# Editing an antibody Fv against trigger factor

The target is trigger factor from Pseudomonadota, possibly a single domain of it: MNAQHPVPPARKLADFEGHWSLTRDIVHENGPPAFFEGEAHWTPQGDNLAYLEAGLLTVKGLAPIQGERRYLWGPDLTVYFEDGRVFHHVPARGGPVSHWCDPDQYDGRYDFTHWPSFEVEWQVSGPRKAYRMTSTYRRV

The starting antibody Fv, numbered sequentially along each chain, is: VH: QVQLQQSGAELVRPGASVTLSCKASGYTFTAYLMHWVKQTPVHGLEWIGTIAPKNGEAAYNQKFKGKAILTAGKSSSTAYMELRSLTSEDSAVYYCTGWFIFGDYWGQGTLVTVSA VL: DVVMTQTPLSLPVSLGDQASISCRSSQSLVLFDGENILHWYLQKPGQSPNLLIYKATNRDSGVPDRFSGSGSGTDFTLKISRVEAEDLGVYFCSQVLYLPLTFGGGTKLEIK

Folding the sequences together gives this model.
Amino acid sequence: MNAQHPVPPARKLADFEGHWSLTRDIVHENGPPAFFEGEAHWTPQGDNLAYLEAGLLTVKGLAPIQGERRYLWGPDLTVYFEDGRVFHHVPARGGPVSHWCDPDQYDGRYDFTHWPSFEVEWQVSGPRKAYRMTSTYRRV
Amino acid sequence: QVQLQQSGAELVRPGASVTLSCKASGYTFTAYLMHWVKQTPVHGLEWIGTIAPKNGEAAYNQKFKGKAILTAGKSSSTAYMELRSLTSEDSAVYYCTGWFIFGDYWGQGTLVTVSA
Amino acid sequence: DVVMTQTPLSLPVSLGDQASISCRSSQSLVLFDGENILHWYLQKPGQSPNLLIYKATNRDSGVPDRFSGSGSGTDFTLKISRVEAEDLGVYFCSQVLYLPLTFGGGTKLEIK
Repeated sequence: MNAQHPVPPARKLADFEGHWSLTRDIVHENGPPAFFEGEAHWTPQGDNLAYLEAGLLTVKGLAPIQGERRYLWGPDLTVYFEDGRVFHHVPARGGPVSHWCDPDQYDGRYDFTHWPSFEVEWQVSGPRKAYRMTSTYRRV
Repeated sequence: QVQLQQSGAELVRPGASVTLSCKASGYTFTAYLMHWVKQTPVHGLEWIGTIAPKNGEAAYNQKFKGKAILTAGKSSSTAYMELRSLTSEDSAVYYCTGWFIFGDYWGQGTLVTVSA
Repeated sequence: DVVMTQTPLSLPVSLGDQASISCRSSQSLVLFDGENILHWYLQKPGQSPNLLIYKATNRDSGVPDRFSGSGSGTDFTLKISRVEAEDLGVYFCSQVLYLPLTFGGGTKLEIK
């Protein structure tokens, strides 16, 4: 008998377009947990969607830290940095991704099983850092 | 293009109060924190406090609690700082500044002179 | 409070010289992601501070490549490989990781 877990529908670029709330829990091996709260937007740019997230990182004992990230998402769900280098390819049904950014390894996973809400997890491992981020997107 | 345009120089008497303004343009005012910084020859640059324009919450350097009051007008994209019970030690140049993790923007500064 | 100590306080140079400015913090400025939350500014005469280097090593847009930042944790250095006349002014480091936000006392770069 195959597993009873349903196979998620394949996502397409247009599914992401619009305005999303974003929360992110960050767990560091040797430090206090961190929390990011903000918004994410996928907006049309030619055949692509321009991704922008902006918000505030809070960590106990630290100043609030403004955060912003920008990427470009292509029709095949390839995610690019602003300079055109490939970051990763989003699996259309969710699942694992990876990216090598010398000297750090980024291992991620997309989970679309609760669409239109979805999660993205990243495990970052390197000589000077080790942490896990779990980002939750919800339509606004 | 991001700009922070501060109000003009102030000449005020001891014991009075003054309100400085900082009008932001070229970005989404409510999406970013606004900081206020004091500069004097004796103490250099000192952080006064920070306001989140989205909800009006502010955090203050303990040195400036009771001296400075930070507010923001969302519809006018303007941050304000009231300085209370002025003394000669409050004579300084005051900056508003927006700090991003990859860069920042500073207003041109407002000179406050407290003189009898 | 995180104390930011800059040395030297005054740095007389000739045009074309290399200049080196040190900034030391009383606590580590490393965030959990490995980034150093330390910035360098130049305040030219009559102007507001302008960002040069953010997160210890990254040049702001339009900053010439003769400026470089290095260091990690508590010890940071700003270098100017060939000083030009427009580089004159006061250089500040700042940390924005801990409240209260704090600045170094400044280094005045001036021509001999």

None of these binders has been made or tested, and all structures and binding effects are computed predictions.

## Light-chain V96I and Y98F

The first design makes two edits in CDR-L3, light-chain V96I and Y98F, and the predicted effect is neutral. V96 only grazes target A63, and isoleucine adds no more than a brush with target I65. F98 rests against target L62 as the tyrosine does, which suggests that this contact needs no hydroxyl. The starting design remains the current lead.

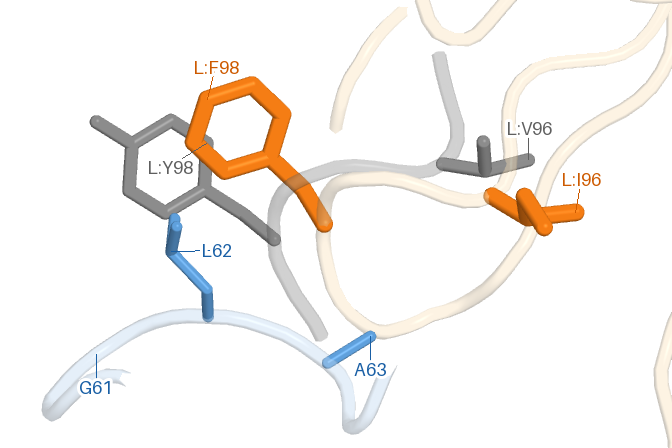
Light-chain Y98F and V96I near target G61, L62 and A63, with old side chains in gray, new ones in orange and target residues in blue. In every panel, a dashed line is a polar contact in that particular model; the description keeps to bonds found in a majority of the models.

## Light-chain Y98Q

Light-chain Y98Q leaves predicted binding about the same. The ring's contact with target L62 gives way to a faint touch on L62 and A63, while heavy-chain I101 gains contact with target L52. Either the ring contributes little or the gain elsewhere offsets its loss. The edit is not kept.

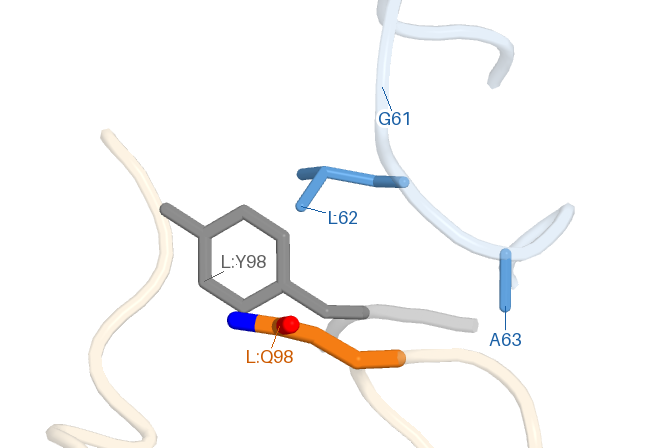
Light-chain Y98Q beside target G61, L62 and A63.

## Heavy-chain A31L and F100M

With heavy-chain A31L in CDR-H1 and F100M in CDR-H3, the antibody is predicted to bind better. A31 offers only a backbone hydrogen bond to target Q66. That bond is not seen in this model, but the longer leucine reaches target E39. F100 has no stable contact, whereas the flexible methionine lies against target E68.

Glutamate has a short hydrocarbon stem that nonpolar side chains can cover, so either edit could be responsible. Both are carried forward, although light-chain F32 and D33 lose their respective contacts with target I26 and Y131.

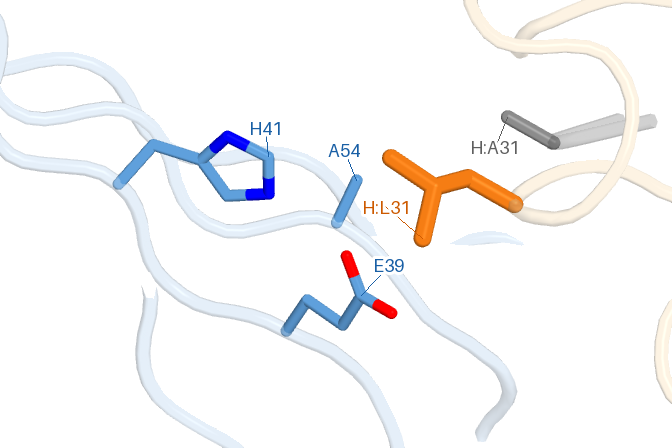
Heavy-chain A31L with target E39, H41 and A54.

## Light-chain L99Y

The calculation favors light-chain L99Y. Leucine at this CDR-L3 position meets only target A63, while tyrosine covers both A63 and P64 in the same target loop. Aromatic rings often sit well against proline, and the broader contact may account for the gain. Y99 joins the current lead.

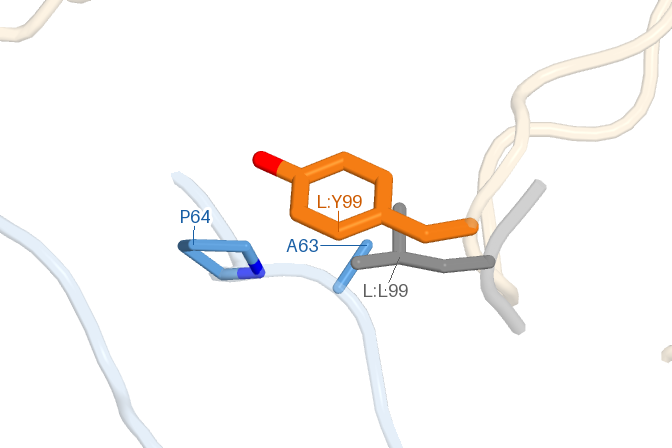
Light-chain L99Y next to target A63 and P64.

## Heavy-chain L33F and light-chain L31Y

Heavy-chain L33F and light-chain L31Y, one in each CDR1, are together predicted to be strongly deleterious. Heavy-chain F33 keeps the leucine's contact with target L56 and its backbone hydrogen bond to Q66, and adds P64. Light-chain Y31 spreads from target I65 onto L57, V59 and L62.

However, heavy-chain Y32 loses its hydrogen bond to target E68. One or both rings may be too bulky to let the neighboring residues settle, so more contact need not mean a better fit. Both leucines stay.

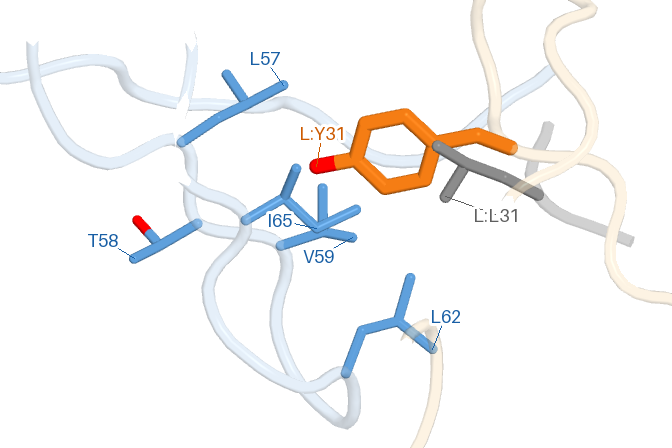
Light-chain L31Y among target L57, T58, V59, L62 and I65.

## Heavy-chain M100R and light-chain L97R

Placing arginine in both CDR3 loops, through heavy-chain M100R and light-chain L97R, is expected to hurt. In the current lead, M100 lies against target Q66 and E68. R100 forms a backbone hydrogen bond to Q66 and a salt bridge with E68, but also brings its positive charge close to target R70.

Light-chain R97 preserves the leucine's contact with target L62 and its backbone hydrogen bond with A63, while light-chain F32 loses target V59. Repulsion from R70 and a charge beside nonpolar L62 are both plausible costs. Neither edit is retained.

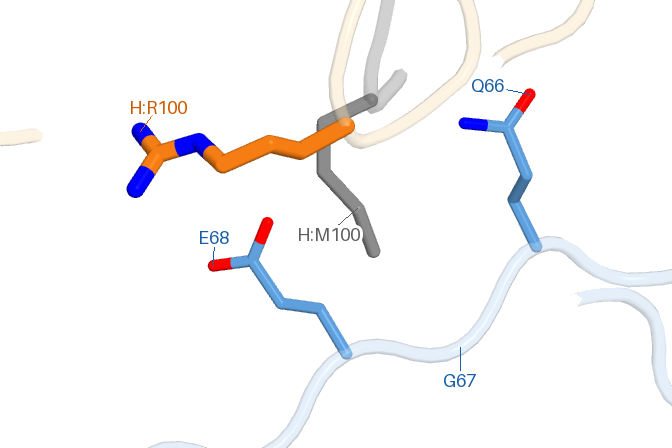
Heavy-chain M100R alongside target Q66, G67 and E68.

## Heavy-chain T30K and A52N

The next design combines heavy-chain T30K in CDR-H1 with A52N in CDR-H2, and the predicted effect is positive. Neither original residue has a lasting contact with the target. K30 now forms a salt bridge with target E39, and N52 lightly touches target L56. The charge pair is the more obvious explanation, though neither edit is tried alone. Both pass into the current lead.

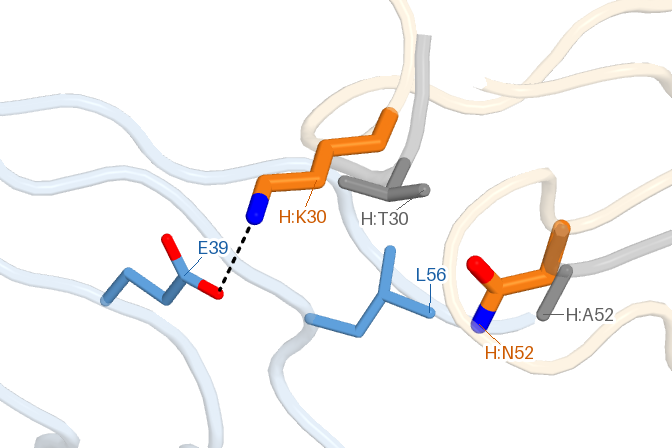
Heavy-chain T30K and A52N with target E39 and L56.

## Heavy-chain L31N and light-chain Y99I

Heavy-chain L31N with light-chain Y99I is heavily disfavored by the calculation. In the current lead, heavy-chain L31 rests on target E39 and A54, and its backbone bonds to Q66. Asparagine holds none of these contacts. Light-chain I99 keeps target A63 but gives up P64.

The antibody shifts on the target. New contacts arise with target Q66 and I26, but the salt bridge from heavy-chain K30 to E39 disappears, as do contacts from heavy-chain Y32 to A54 and light-chain F32 to V59. The leucine may help to seat CDR-H1 in a way that a small polar residue cannot, though the light-chain edit could share the blame. The current lead stands.

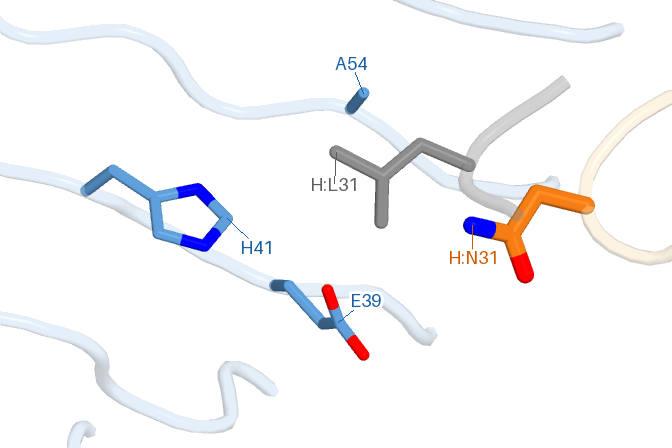
Heavy-chain L31N near target E39, H41 and A54.

## Heavy-chain F102K and light-chain V96I

Heavy-chain F102K in CDR-H3, paired with light-chain V96I, is predicted to be beneficial. F102 has no steady contact in the current lead, and lysine just reaches target E68, without a salt bridge. Light-chain I96 grazes target A63 as valine does, and heavy-chain M100 loses its contact with E68. These contacts do not explain the improvement. Both edits are carried forward.

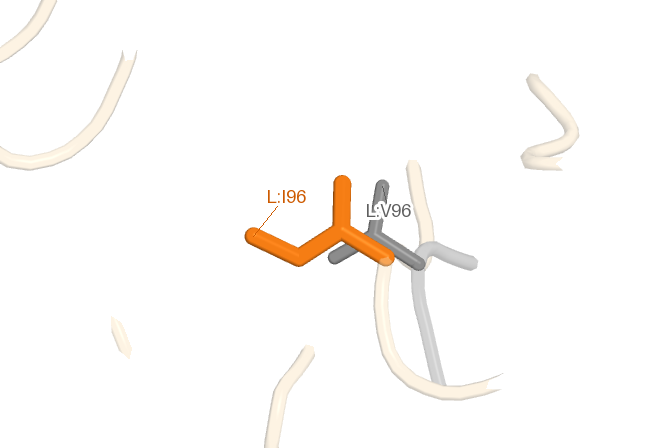
Light-chain V96I, with no target residue close enough to be drawn.

## Heavy-chain L31P and light-chain Y99V

A design carrying heavy-chain L31P and light-chain Y99V is predicted to bind far worse. Proline loses the leucine's contacts with target E39 and A54 and the backbone bond to Q66. It constrains the backbone and has no amide hydrogen, which may distort CDR-H1. Light-chain V99 reaches target A63 but not P64.

Again the antibody moves. Heavy-chain F29 comes against target E39, H41 and L52, while heavy-chain K30 loses its salt bridge and Y32 loses its hold on target E68. The same two positions change as in the earlier shifted design, so their effects remain entangled. Both edits are discarded.

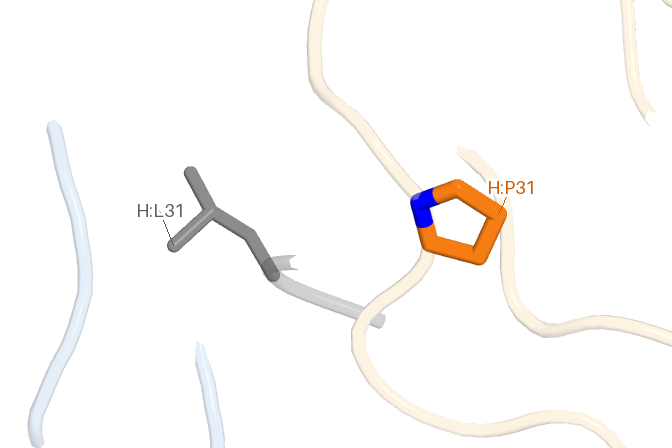
Heavy-chain L31P, with the old binder laid onto the new pose and no target residue close enough to be drawn.

## Light-chain I96V and Y99Q

For light-chain I96V and Y99Q, the calculation shows no clear change. Position 96 still skims target A63, and Q99 keeps A63 while losing P64. Heavy-chain L33 picks up P64, and light-chain F32 and D33 regain target I26 and Y131, although heavy-chain K54 loses a salt bridge with target E39.

The tyrosine is thus replaceable here, perhaps because other residues compensate. Losing its P64 contact therefore seems insufficient to explain the two shifted designs. The current lead keeps I96 and Y99.

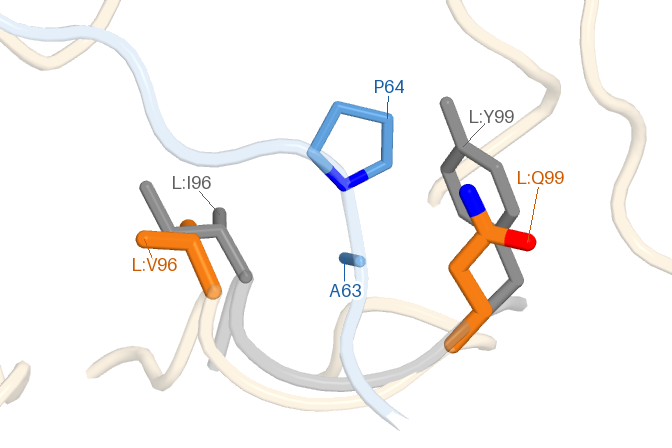
Light-chain Y99Q and I96V with target A63 and P64.

## Heavy-chain T28I and L31F

The predicted effect of heavy-chain T28I and L31F, both in CDR-H1, is negative. T28 brushes target H41, and isoleucine also brushes L52. F31 keeps the leucine's contacts with target E39, A54 and Q66 and extends to H41 and L52. The added contacts do not account for the decline, though the ring may fit this strand surface less comfortably than leucine. Neither edit is adopted.

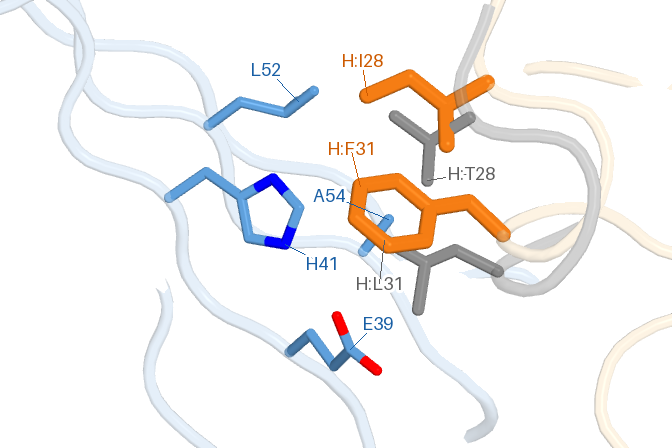
Heavy-chain L31F and T28I against target E39, H41, L52 and A54.

## Heavy-chain Y32R

On its own, heavy-chain Y32R is expected to hurt severely. This CDR-H1 tyrosine lies across target A54, Q66 and E68 and hydrogen-bonds to E68. Arginine keeps Q66 and makes a salt bridge with E68, but loses A54 and approaches target R70.

As with heavy-chain R100, pairing with E68 brings a like charge close by. A neutral ring with a hydroxyl probably suits the site because it covers the surface and bonds to the glutamate without that repulsion. Y32 stays.

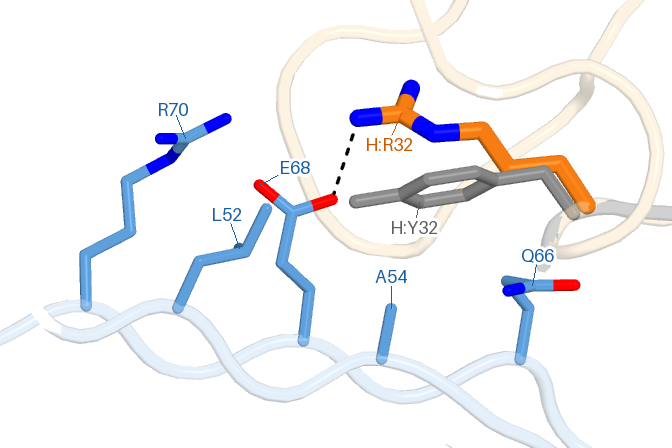
Heavy-chain Y32R among target L52, A54, Q66, E68 and R70.

## Light-chain Y98F

Tried alone, light-chain Y98F is predicted to be neutral. Either ring lies against target L62, again suggesting that the hydroxyl is dispensable. The salt bridge between heavy-chain K54 and target E39 drops out with no evident cost. The current lead is unchanged.

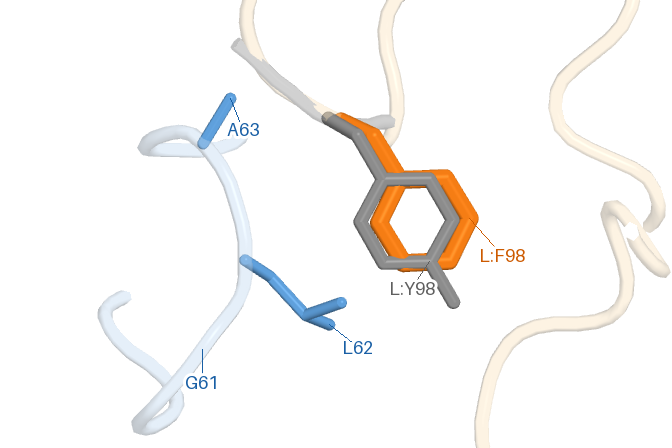
Light-chain Y98F beside target G61, L62 and A63.

## Light-chain Y98P and Y99D

The calculation strongly disfavors light-chain Y98P with Y99D. P98 leaves target L62 and only glances off A63, while D99 loses both A63 and P64. Each position has tolerated glutamine, so the missing rings may not be the whole cause. Proline may bend CDR-L3 unfavorably, and aspartate is a poor partner for a nonpolar loop. The edits are not kept.

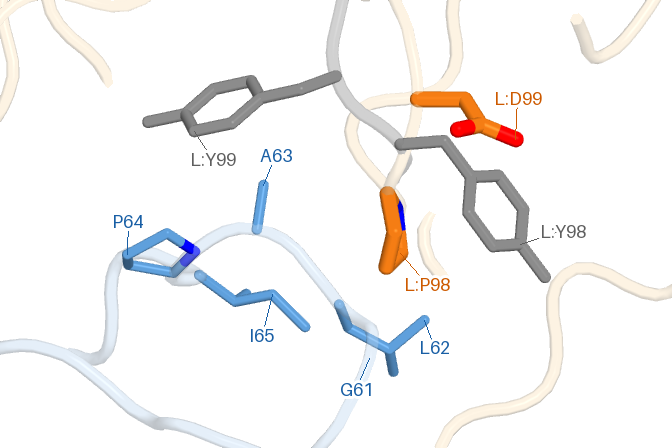
Light-chain Y98P and Y99D along target G61, L62, A63, P64 and I65.

## What the target asks of a binder

The best design carries heavy-chain T30K, A31L, A52N, F100M and F102K with light-chain V96I and L99Y. It is predicted to bind far better than the start, and its interface is modelled with confidence.

Its sequence is: VH: QVQLQQSGAELVRPGASVTLSCKASGYTFKLYLMHWVKQTPVHGLEWIGTINPKNGEAAYNQKFKGKAILTAGKSSSTAYMELRSLTSEDSAVYYCTGWMIKGDYWGQGTLVTVSA VL: DVVMTQTPLSLPVSLGDQASISCRSSQSLVLFDGENILHWYLQKPGQSPNLLIYKATNRDSGVPDRFSGSGSGTDFTLKISRVEAEDLGVYFCSQILYYPLTFGGGTKLEIK

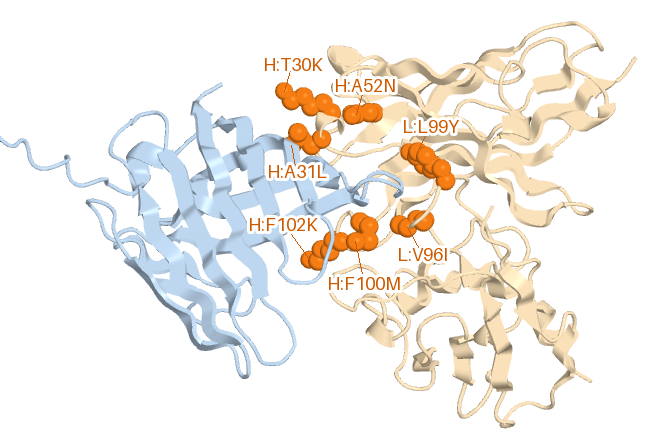
The final complex, with the target in pale blue, the binder in pale orange and side chains that differ from the start as orange spheres.

On the target's strands, the predictions favor a heavy-chain CDR-H1 with lysine at 30 to pair with E39, leucine at 31 over E39 and A54, and tyrosine at 32 to cover A54 and Q66 and bond to E68. Heavy-chain L33 meets target L56, and the backbones of positions 31 and 33 bond to Q66. Heavy-chain K54 adds a salt bridge to E39, and M100 rests against Q66.

The light chain covers a largely nonpolar surface. Its L31 meets target I65, and F32, never edited, spans target H28, P32, A34, L57 and V59. Light-chain L97 lies against target L62 and bonds backbone to backbone with A63. Light-chain positions 98 and 99 accept uncharged side chains of some length, with tyrosine favored over leucine at 99, against target A63 and P64.

The predictions argue most directly against arginine at heavy-chain 32, where reaching target E68 means approaching R70. From paired edits, they also caution against arginine at heavy-chain 100 or light-chain 97, rings at heavy-chain 31 or 33 or light-chain 31, asparagine or proline at heavy-chain 31, proline at light-chain 98, and aspartate or β-branched residues at light-chain 99.